A lysine on a surface loop of endoribonuclease L-PSP from Alphaproteobacteria marked the site examined here. The starting binder, an antibody Fv, met it with both chains and also reached neighbouring helices and loops.

Target sequence: MHKITMPEGVFEPVKGLYSQVITTTSPIRHEIAGSIAYDAEGNMPETLVDQCRAVMRNIDLSLKAVGMTPANVIRIRIYTLDMDAFLREALDIVFGYFGDTRPTSTLLEISRLANPKMLVEIDATAAPFND

Starting design: VH: QVQLQQSGPGLVKPSQTLSLTCTVAGGSVSEIGDYWSWIRQPAGKGLEWIGRIFGGSRISYNPSLKSRVTISVDTSKNQFSLRLSSVTAEDTAVYYCARAGGGDESSSDGMGVWGKGTTVTVSS VL: AIRMTQSPSSLSASVGDRVTITCQASQDIMMWLNWYQQKPGKAPKLLIYVADTLHTGVPSRFSGSGFGTDFTFTISSLQPEDIATYYCQQDFSTSVTFGQGTKLEIK

Backbone model:
């Protein structure tokens, strides 16, 4: 596992879902572009929850392509059209994908994504384990 | 539509291990986004959270019980279980299992589905 | 662990009254607060989650509000079936905690 530091005096992560600091000594980093809810045939689900599931499936495919697993992810950024809907409906779906892993995380509400039907986009950084 | 069925003995001797099981119907214990919790309530007293499993794998415990408690999942039986070791009379309570989350339903961050409870008495 | 303090500990009110119960967290928990109703001999029932959202099937006379450390639960017009103990619960921390409960009785 990557080294996790939870610094004293920093506001604790909501529901324990993410890590405050992750340290890696790996010389390799895999930068995964913002993943959107399209499949390879160009189909996209309508609902926020189903789009989040599709985004996480696409991140999983990207990780596999470079020999990584969810445990290797050190950072995600989440961009959503509707913060209230995301917090109520999708937060636990996205973070549930990682199982025991707690990447660092940034969550932002934005005014739009490239296609107006897109409700969420997530990018990620992964690294091989230290040692 | 998720329902929780509790099982386990209602009488445990001091210093033994309390073991309870909660069987999930109408859903999956390994559903990502769901929390599966154990809570207890001594007679006439408030609710005490024991611990929970998130997404079928991540486990969190009440720090005051952590040294004595194990929560586990059996995906083949669609069950999650509680083991509490070295029990004393202070562990006498009604024990509940509960579900929070809503993968296929409207999201609920609160515990929206509860078992009926198991009365456990620790007595010699 | 985050301590949750409810006020009052017990309360008597008449049918039709507006009832208010408060919950104070020992630290900022944002909106991650839930409210439960428990009748004697029964499991708790979720009424409100994330401070202000009614759980499915909960009557509209129940409401919640608050953010941060101070939260309020309200019954706009008390009904006889609302006799119960009410609990707040924070879900901000990895260590979940409940308030001590507020016992509500009808005069």

Every structure and binding outcome described below was computed, and none was measured. Numbering runs sequentially along each chain rather than by an antibody scheme. Binder residues are labelled heavy or light, and all others belong to the target.

## Mutant 1: three peripheral and central sites

The first mutant combined heavy p.Ser57Asp with light p.Trp32Tyr and p.Val50Arg. Heavy Ser57 had grazed Gly99 and Asp100, light Trp32 had rested against Val14, Lys15, Leu87 and Leu91, and light Val50 against Arg88. Affinity was estimated to be lower than that of the starting design. Light Arg50 reached Leu87, but light Tyr32 lost both leucines, perhaps because its hydroxyl suited that hydrophobic patch poorly.

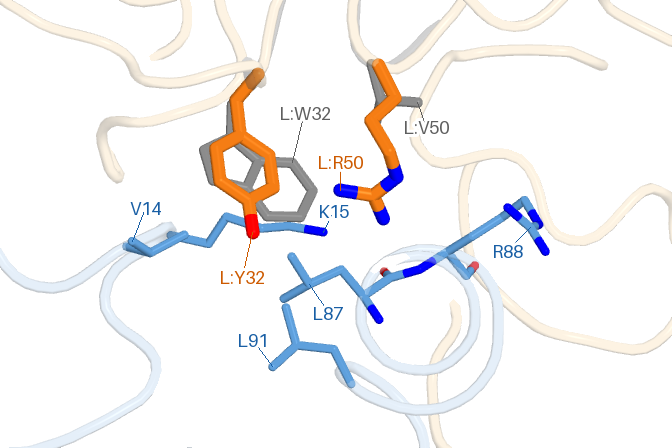
Light p.Trp32Tyr and p.Val50Arg, with old side chains in gray, new ones in orange and target Val14, Lys15, Leu87, Arg88 and Leu91 in blue. In every panel, a dashed line is a polar contact in that particular model; the discussion ignores those that don't recur across predictions.

## Mutant 2: CDRs H1, H3 and L2

Heavy p.Tyr35Gln and p.Gly103Thr accompanied light p.Thr53Pro. Heavy Tyr35 had contacted Lys15 and hydrogen-bonded to Asp92, the heavy Gly103 backbone had bonded to Arg53, and light Thr53 had brushed Arg88. With these mutations, predicted affinity fell sharply. No reliable complex emerged, so contacts could not explain the fall, although losing the ring or constraining the loops may have contributed.

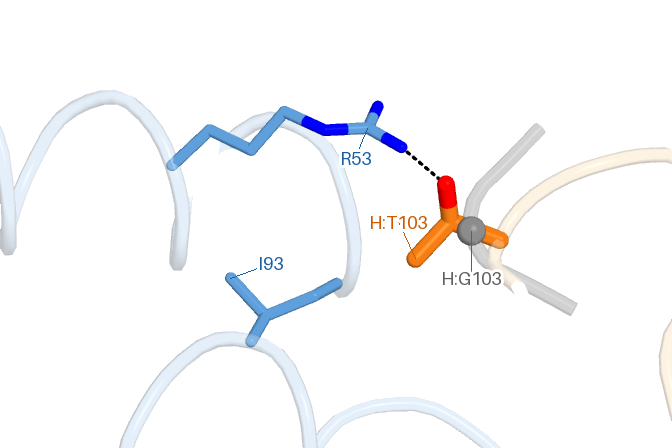
Heavy p.Gly103Thr with target Arg53 and Ile93.

## Mutant 3: CDRs H1, H2 and L3

Heavy p.Tyr35Val and p.Arg58Lys came with light p.Ser93Asn. Heavy Tyr35 had engaged Lys15 and Asp92, heavy Arg58 had hydrogen-bonded to the backbones of Gly16, Gly99 and Thr101, and light Ser93 had scarcely met Glu12. The changes greatly decreased computed affinity. The binder again could not be placed with confidence. Both mutants lacking a ring at heavy position 35 had fared badly, suggesting that it mattered, though neither isolated it.

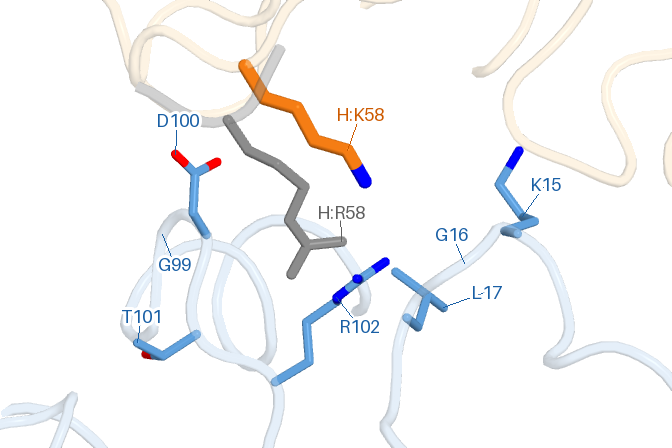
Heavy p.Arg58Lys with target Gly16, Gly99, Thr101 and Arg102.

## Mutant 4: heavy Gly33

Heavy p.Gly33Arg replaced a glycine in marginal contact with Asp92, Ile93 and Gly96. The mutant was predicted to lose affinity. The arginine lay against Asp92 and Ile93, and hydrogen bonds appeared elsewhere, but its positive charge approached Arg53. That repulsion probably outweighed the added contacts.

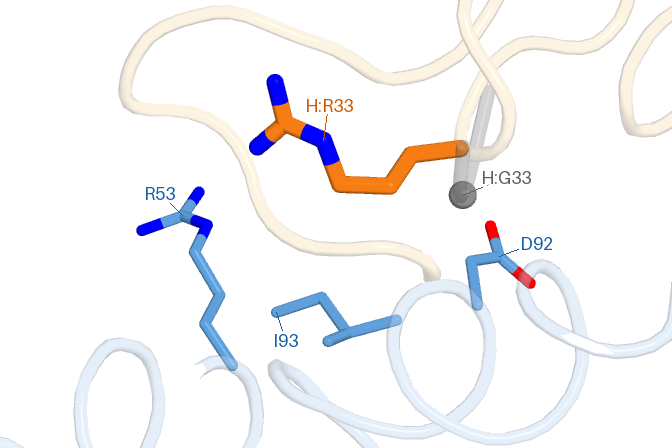
Heavy p.Gly33Arg with target Arg53, Asp92 and Ile93.

## Mutant 5: heavy Asp109

Heavy p.Asp109Gly removed a carboxylate that had formed a salt bridge with Lys15 while lying close to Asp92. Modelled binding improved, and the mutation was carried forward. The glycine hardly touched either residue, while light Thr53 settled against Arg88. Relief of repulsion from Asp92 was plausibly worth more than the salt bridge, since light Asp91 already offered Lys15 an acidic partner.

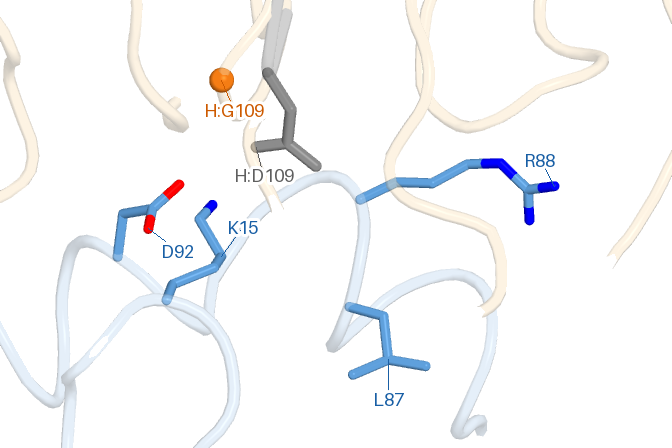
Heavy p.Asp109Gly with target Lys15, Leu87, Arg88 and Asp92.

## Mutant 6: CDRs H1 and H2

Heavy p.Tyr35Trp, p.Gly55Ser and p.Arg58Tyr were introduced together. Heavy Tyr35 had hydrogen-bonded to Asp92, heavy Gly55 had lacked a stable contact, and heavy Arg58 had bonded to the target backbone beside Arg102. Affinity was estimated to be higher than that of the best design so far, and all three mutations were retained.

Heavy Trp35 kept the Asp92 bond while lying against Lys15 and Leu17, and heavy Ser55 bonded to the Gly96 backbone. Heavy Tyr58 preserved the Gly16 bond and contacted Asp100 and Arg102. Heavy Ser57 and Ser108 also gained bonds to the target backbone, although some light-chain contacts lapsed. The broader ring, the new bonds and the removal of a positive charge near Arg102 could each have helped.

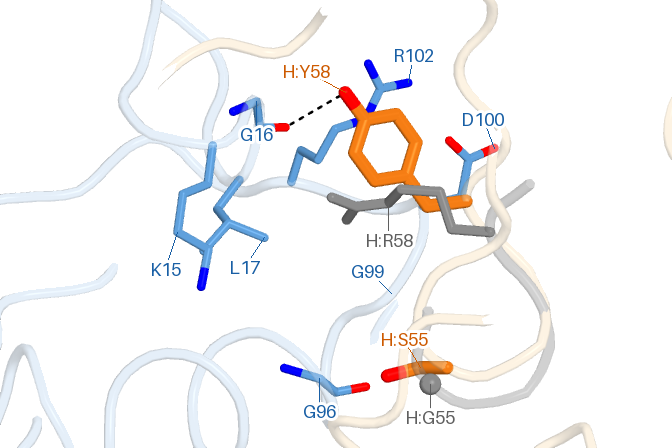
Heavy p.Arg58Tyr and p.Gly55Ser with target Gly16, Gly96, Asp100 and Arg102.

## Mutant 7: CDRs H2, H3 and L1

Heavy p.Phe54Val and p.Gly109Lys were combined with light p.Met30Leu. Heavy Phe54 had nestled among Leu17, Asp92, Phe95 and Gly96, whereas heavy Gly109 had only skimmed Lys15 and Asp92, and light Met30 had grazed Leu87. With these mutations, predicted affinity fell steeply. No dependable pose was available to explain why. Valine may have been too small to replace the ring, or the new lysine may have repelled Lys15.

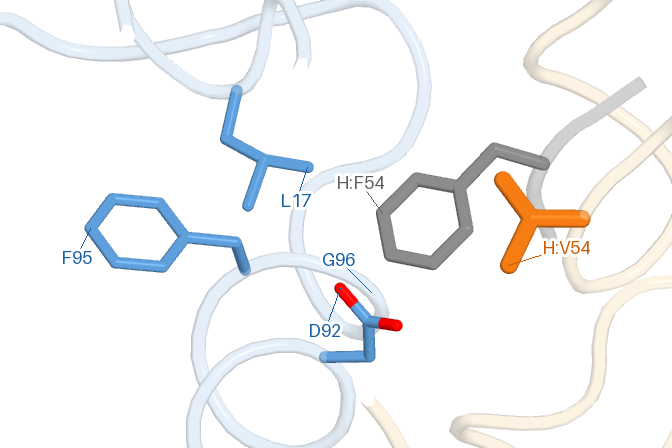
Heavy p.Phe54Val with target Leu17, Asp92, Phe95 and Gly96.

## Mutant 8: CDRs H2, L2 and L3

Heavy p.Tyr58Phe accompanied light p.Thr53Ser and p.Phe92Lys. Heavy Tyr58 had bonded to Gly16, and light Thr53 had brushed Arg88. Light Phe92 had touched Phe11 and Val14 and shared a backbone hydrogen bond with Lys15. The changes did not appreciably alter computed affinity and were not kept.

Heavy Phe58 retained its packing without the Gly16 bond. Light Lys92 left Val14, kept the Lys15 bond and added one to the Glu12 backbone, while light Asp91 lost its salt bridge. Gains and losses may have cancelled.

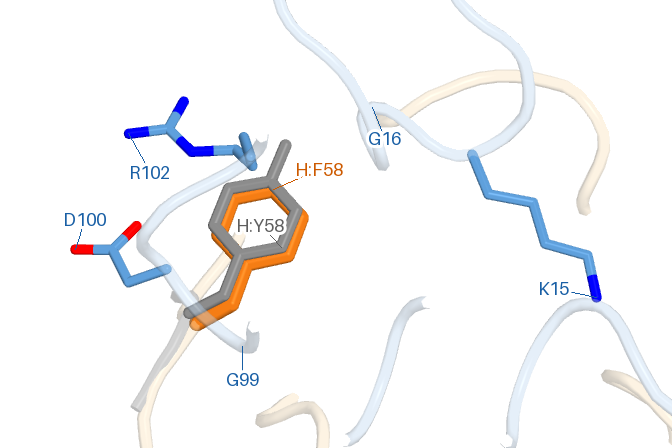
Heavy p.Tyr58Phe with target Gly16, Asp100 and Arg102.

## Mutant 9: heavy Gly33 and Ser55, light Phe92

Heavy p.Gly33Tyr and p.Ser55Thr came with light p.Phe92Leu. Heavy Gly33 had grazed Asp92 and Gly96, heavy Ser55 had bonded to Gly96, and light Phe92 had met Phe11, Val14 and Lys15. The mutant was expected to lose a great deal of affinity.

Light Leu92 preserved the old contacts, which pointed towards the heavy chain. There, heavy Tyr33 reached Ile93, but heavy Thr55 lacked the Gly96 bond and heavy Ser57 lost its bond to Asp100. Added bulk may have displaced these closely fitted loops.

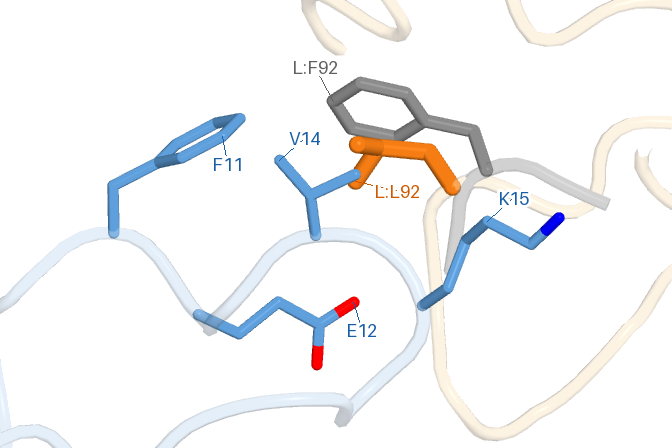
Light p.Phe92Leu with target Phe11, Glu12, Val14 and Lys15.

## Mutant 10: light Ser93

Light p.Ser93His replaced a serine that by now hydrogen-bonded to Glu12. Modelled binding was essentially unaffected, and the serine stayed. Histidine kept the bond and added packing against Glu12, which apparently contributed little.

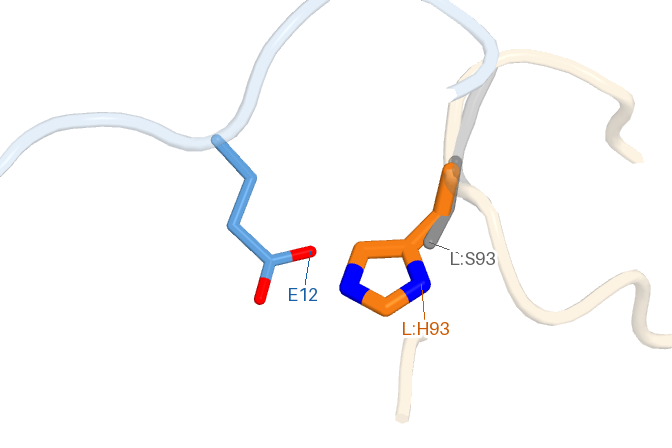
Light p.Ser93His with target Glu12.

## Mutant 11: CDRs L1 and L3

Light p.Trp32Phe, p.Phe92Glu and p.Thr94Ile were made together. Light Trp32 had spanned Val14, Lys15, Leu87 and Leu91, light Phe92 had met Phe11, Val14 and Lys15, and light Thr94 had skimmed Glu12, Lys15 and Gly16. Estimated affinity exceeded that of the best design so far, and all three were carried forward.

Light Phe32 reached the same residues as the tryptophan. Light Glu92 gave up Phe11 but kept Val14 and the backbone bond to Lys15, and light Ile94 lay against Glu12 and Gly16. Light Met30 also reached Val14. A closer fit along this loop, possibly aided by negative charge near Lys15, could explain the gain, but no single mutation could be credited.

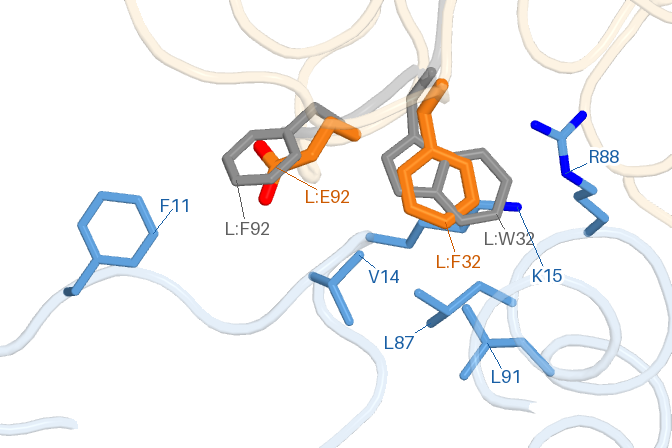
Light p.Trp32Phe and p.Phe92Glu with target Phe11, Val14, Lys15, Leu87 and Leu91.

## Mutant 12: CDRs H1, H2 and L1

Heavy p.Trp35Tyr and p.Ser55Asn accompanied light p.Met31Ile. Heavy Trp35 had contacted Lys15, Leu17 and Asp92, heavy Ser55 had bonded to Gly96, and light Met31 had covered Leu87 and Arg88. With these mutations, predicted affinity dropped sharply.

Both new heavy residues kept their hydrogen bonds, but heavy Tyr35 lost Lys15 and Leu17, and light Ile31 lost Arg88. Heavy Ser57 also released Asp100. Reduced packing seemed to outweigh new bonds from CDR-H3.

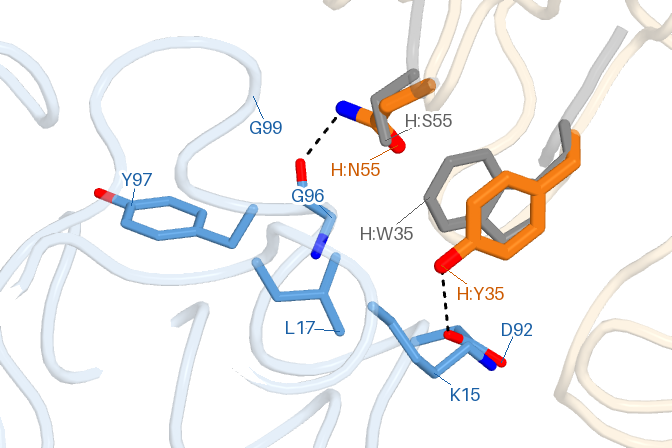
Heavy p.Trp35Tyr and p.Ser55Asn with target Lys15, Leu17, Asp92 and Gly96.

## Mutant 13: the three light CDRs

This mutant carried light p.Phe32Gly, p.Val50Met and p.Ser93Asp. Light Phe32 had bridged Val14, Lys15, Leu87 and Leu91, light Val50 had touched and bonded to Arg88, and light Ser93 had bonded to Glu12. The changes greatly decreased computed affinity. Light Gly32 made no lasting contact, and light Asp93 placed a like charge beside Glu12. Both probably hurt, despite light Met50 lying against Leu87 and Arg88.

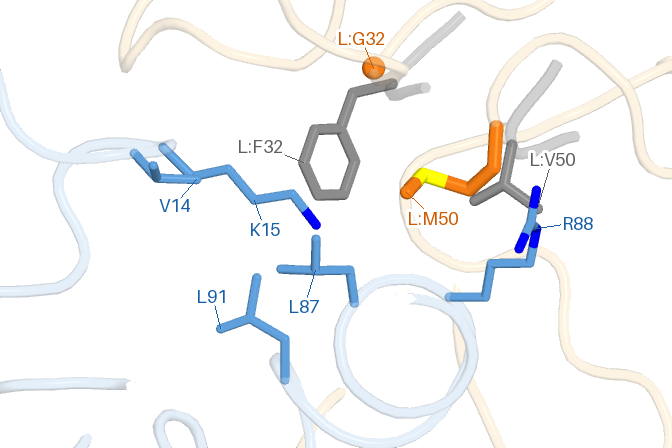
Light p.Phe32Gly and p.Val50Met with target Val14, Lys15, Leu87, Arg88 and Leu91.

## Mutant 14: heavy Ser57 and Ser108, light Phe32

Heavy p.Ser57Arg and p.Ser108Glu came with light p.Phe32Gln. The serines had bonded to the backbones of Asp100 and Arg88, respectively, and light Phe32 had covered Val14, Lys15, Leu87 and Leu91. The mutant was predicted to lose much of its affinity. Without a trustworthy complex, the cause remained uncertain. Long charged side chains may not have fitted where the serines had, and glutamine probably suited the hydrophobic patch poorly.

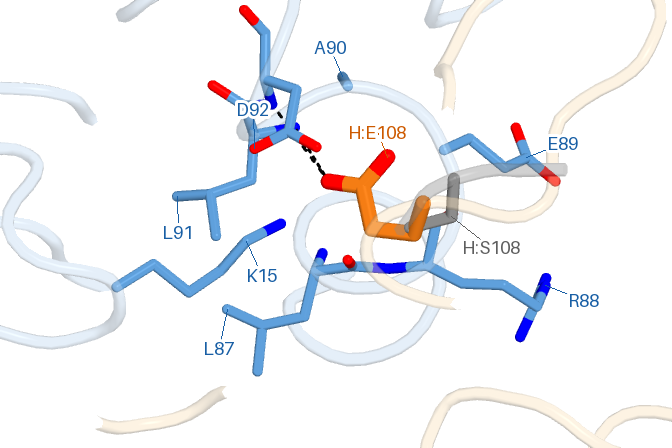
Heavy p.Ser108Glu with target Lys15, Arg88, Glu89 and Asp92.

## The resulting design

Mutant 11 was the best overall, with a confidently modelled interface and predicted binding far better than at the start. It carried heavy p.Tyr35Trp, p.Gly55Ser, p.Arg58Tyr and p.Asp109Gly, and light p.Trp32Phe, p.Phe92Glu and p.Thr94Ile.

Final design: VH: QVQLQQSGPGLVKPSQTLSLTCTVAGGSVSEIGDWWSWIRQPAGKGLEWIGRIFSGSYISYNPSLKSRVTISVDTSKNQFSLRLSSVTAEDTAVYYCARAGGGDESSSGGMGVWGKGTTVTVSS VL: AIRMTQSPSSLSASVGDRVTITCQASQDIMMFLNWYQQKPGKAPKLLIYVADTLHTGVPSRFSGSGFGTDFTFTISSLQPEDIATYYCQQDESISVTFGQGTKLEIK

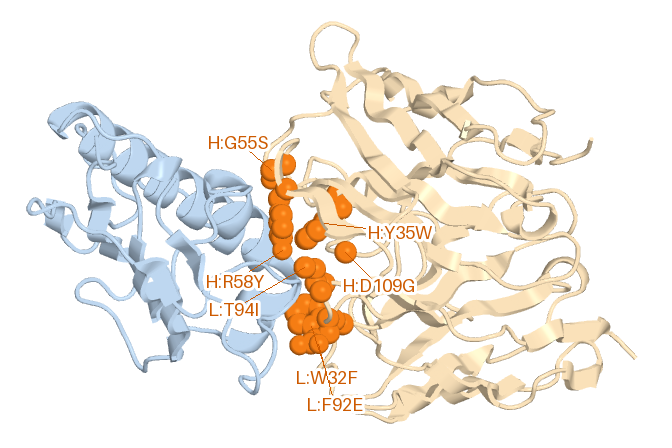
The final complex, with the target in pale blue, the binder in pale orange and side chains that differ from the start as orange spheres.

The predictions favoured an aromatic core: heavy Trp35 against Lys15, Leu17 and Asp92, heavy Phe54 beside Phe95 and Gly96, light Phe32 across Val14, Leu87 and Leu91, and an uncharged ring at heavy position 58 beside Arg102. Around it, they favoured serines at heavy positions 55, 57 and 108, small enough to bond closely to the target backbone. Light Asp91 and Asp52 supplied salt bridges to Lys15 and Arg88, respectively, while light Ser93 bonded to Glu12 and light Ile94 lay against it. Light position 92 kept its backbone bond with every side chain tried.

Most of these preferences were inferred from combined mutations. The predictions disfavoured small or non-aromatic replacements in the core and extra bulk at heavy positions 33 and 55. The most direct lesson, supported by single mutations at heavy positions 33 and 109, was to avoid placing a like charge beside Arg53 or Asp92, even when that side chain made other contacts.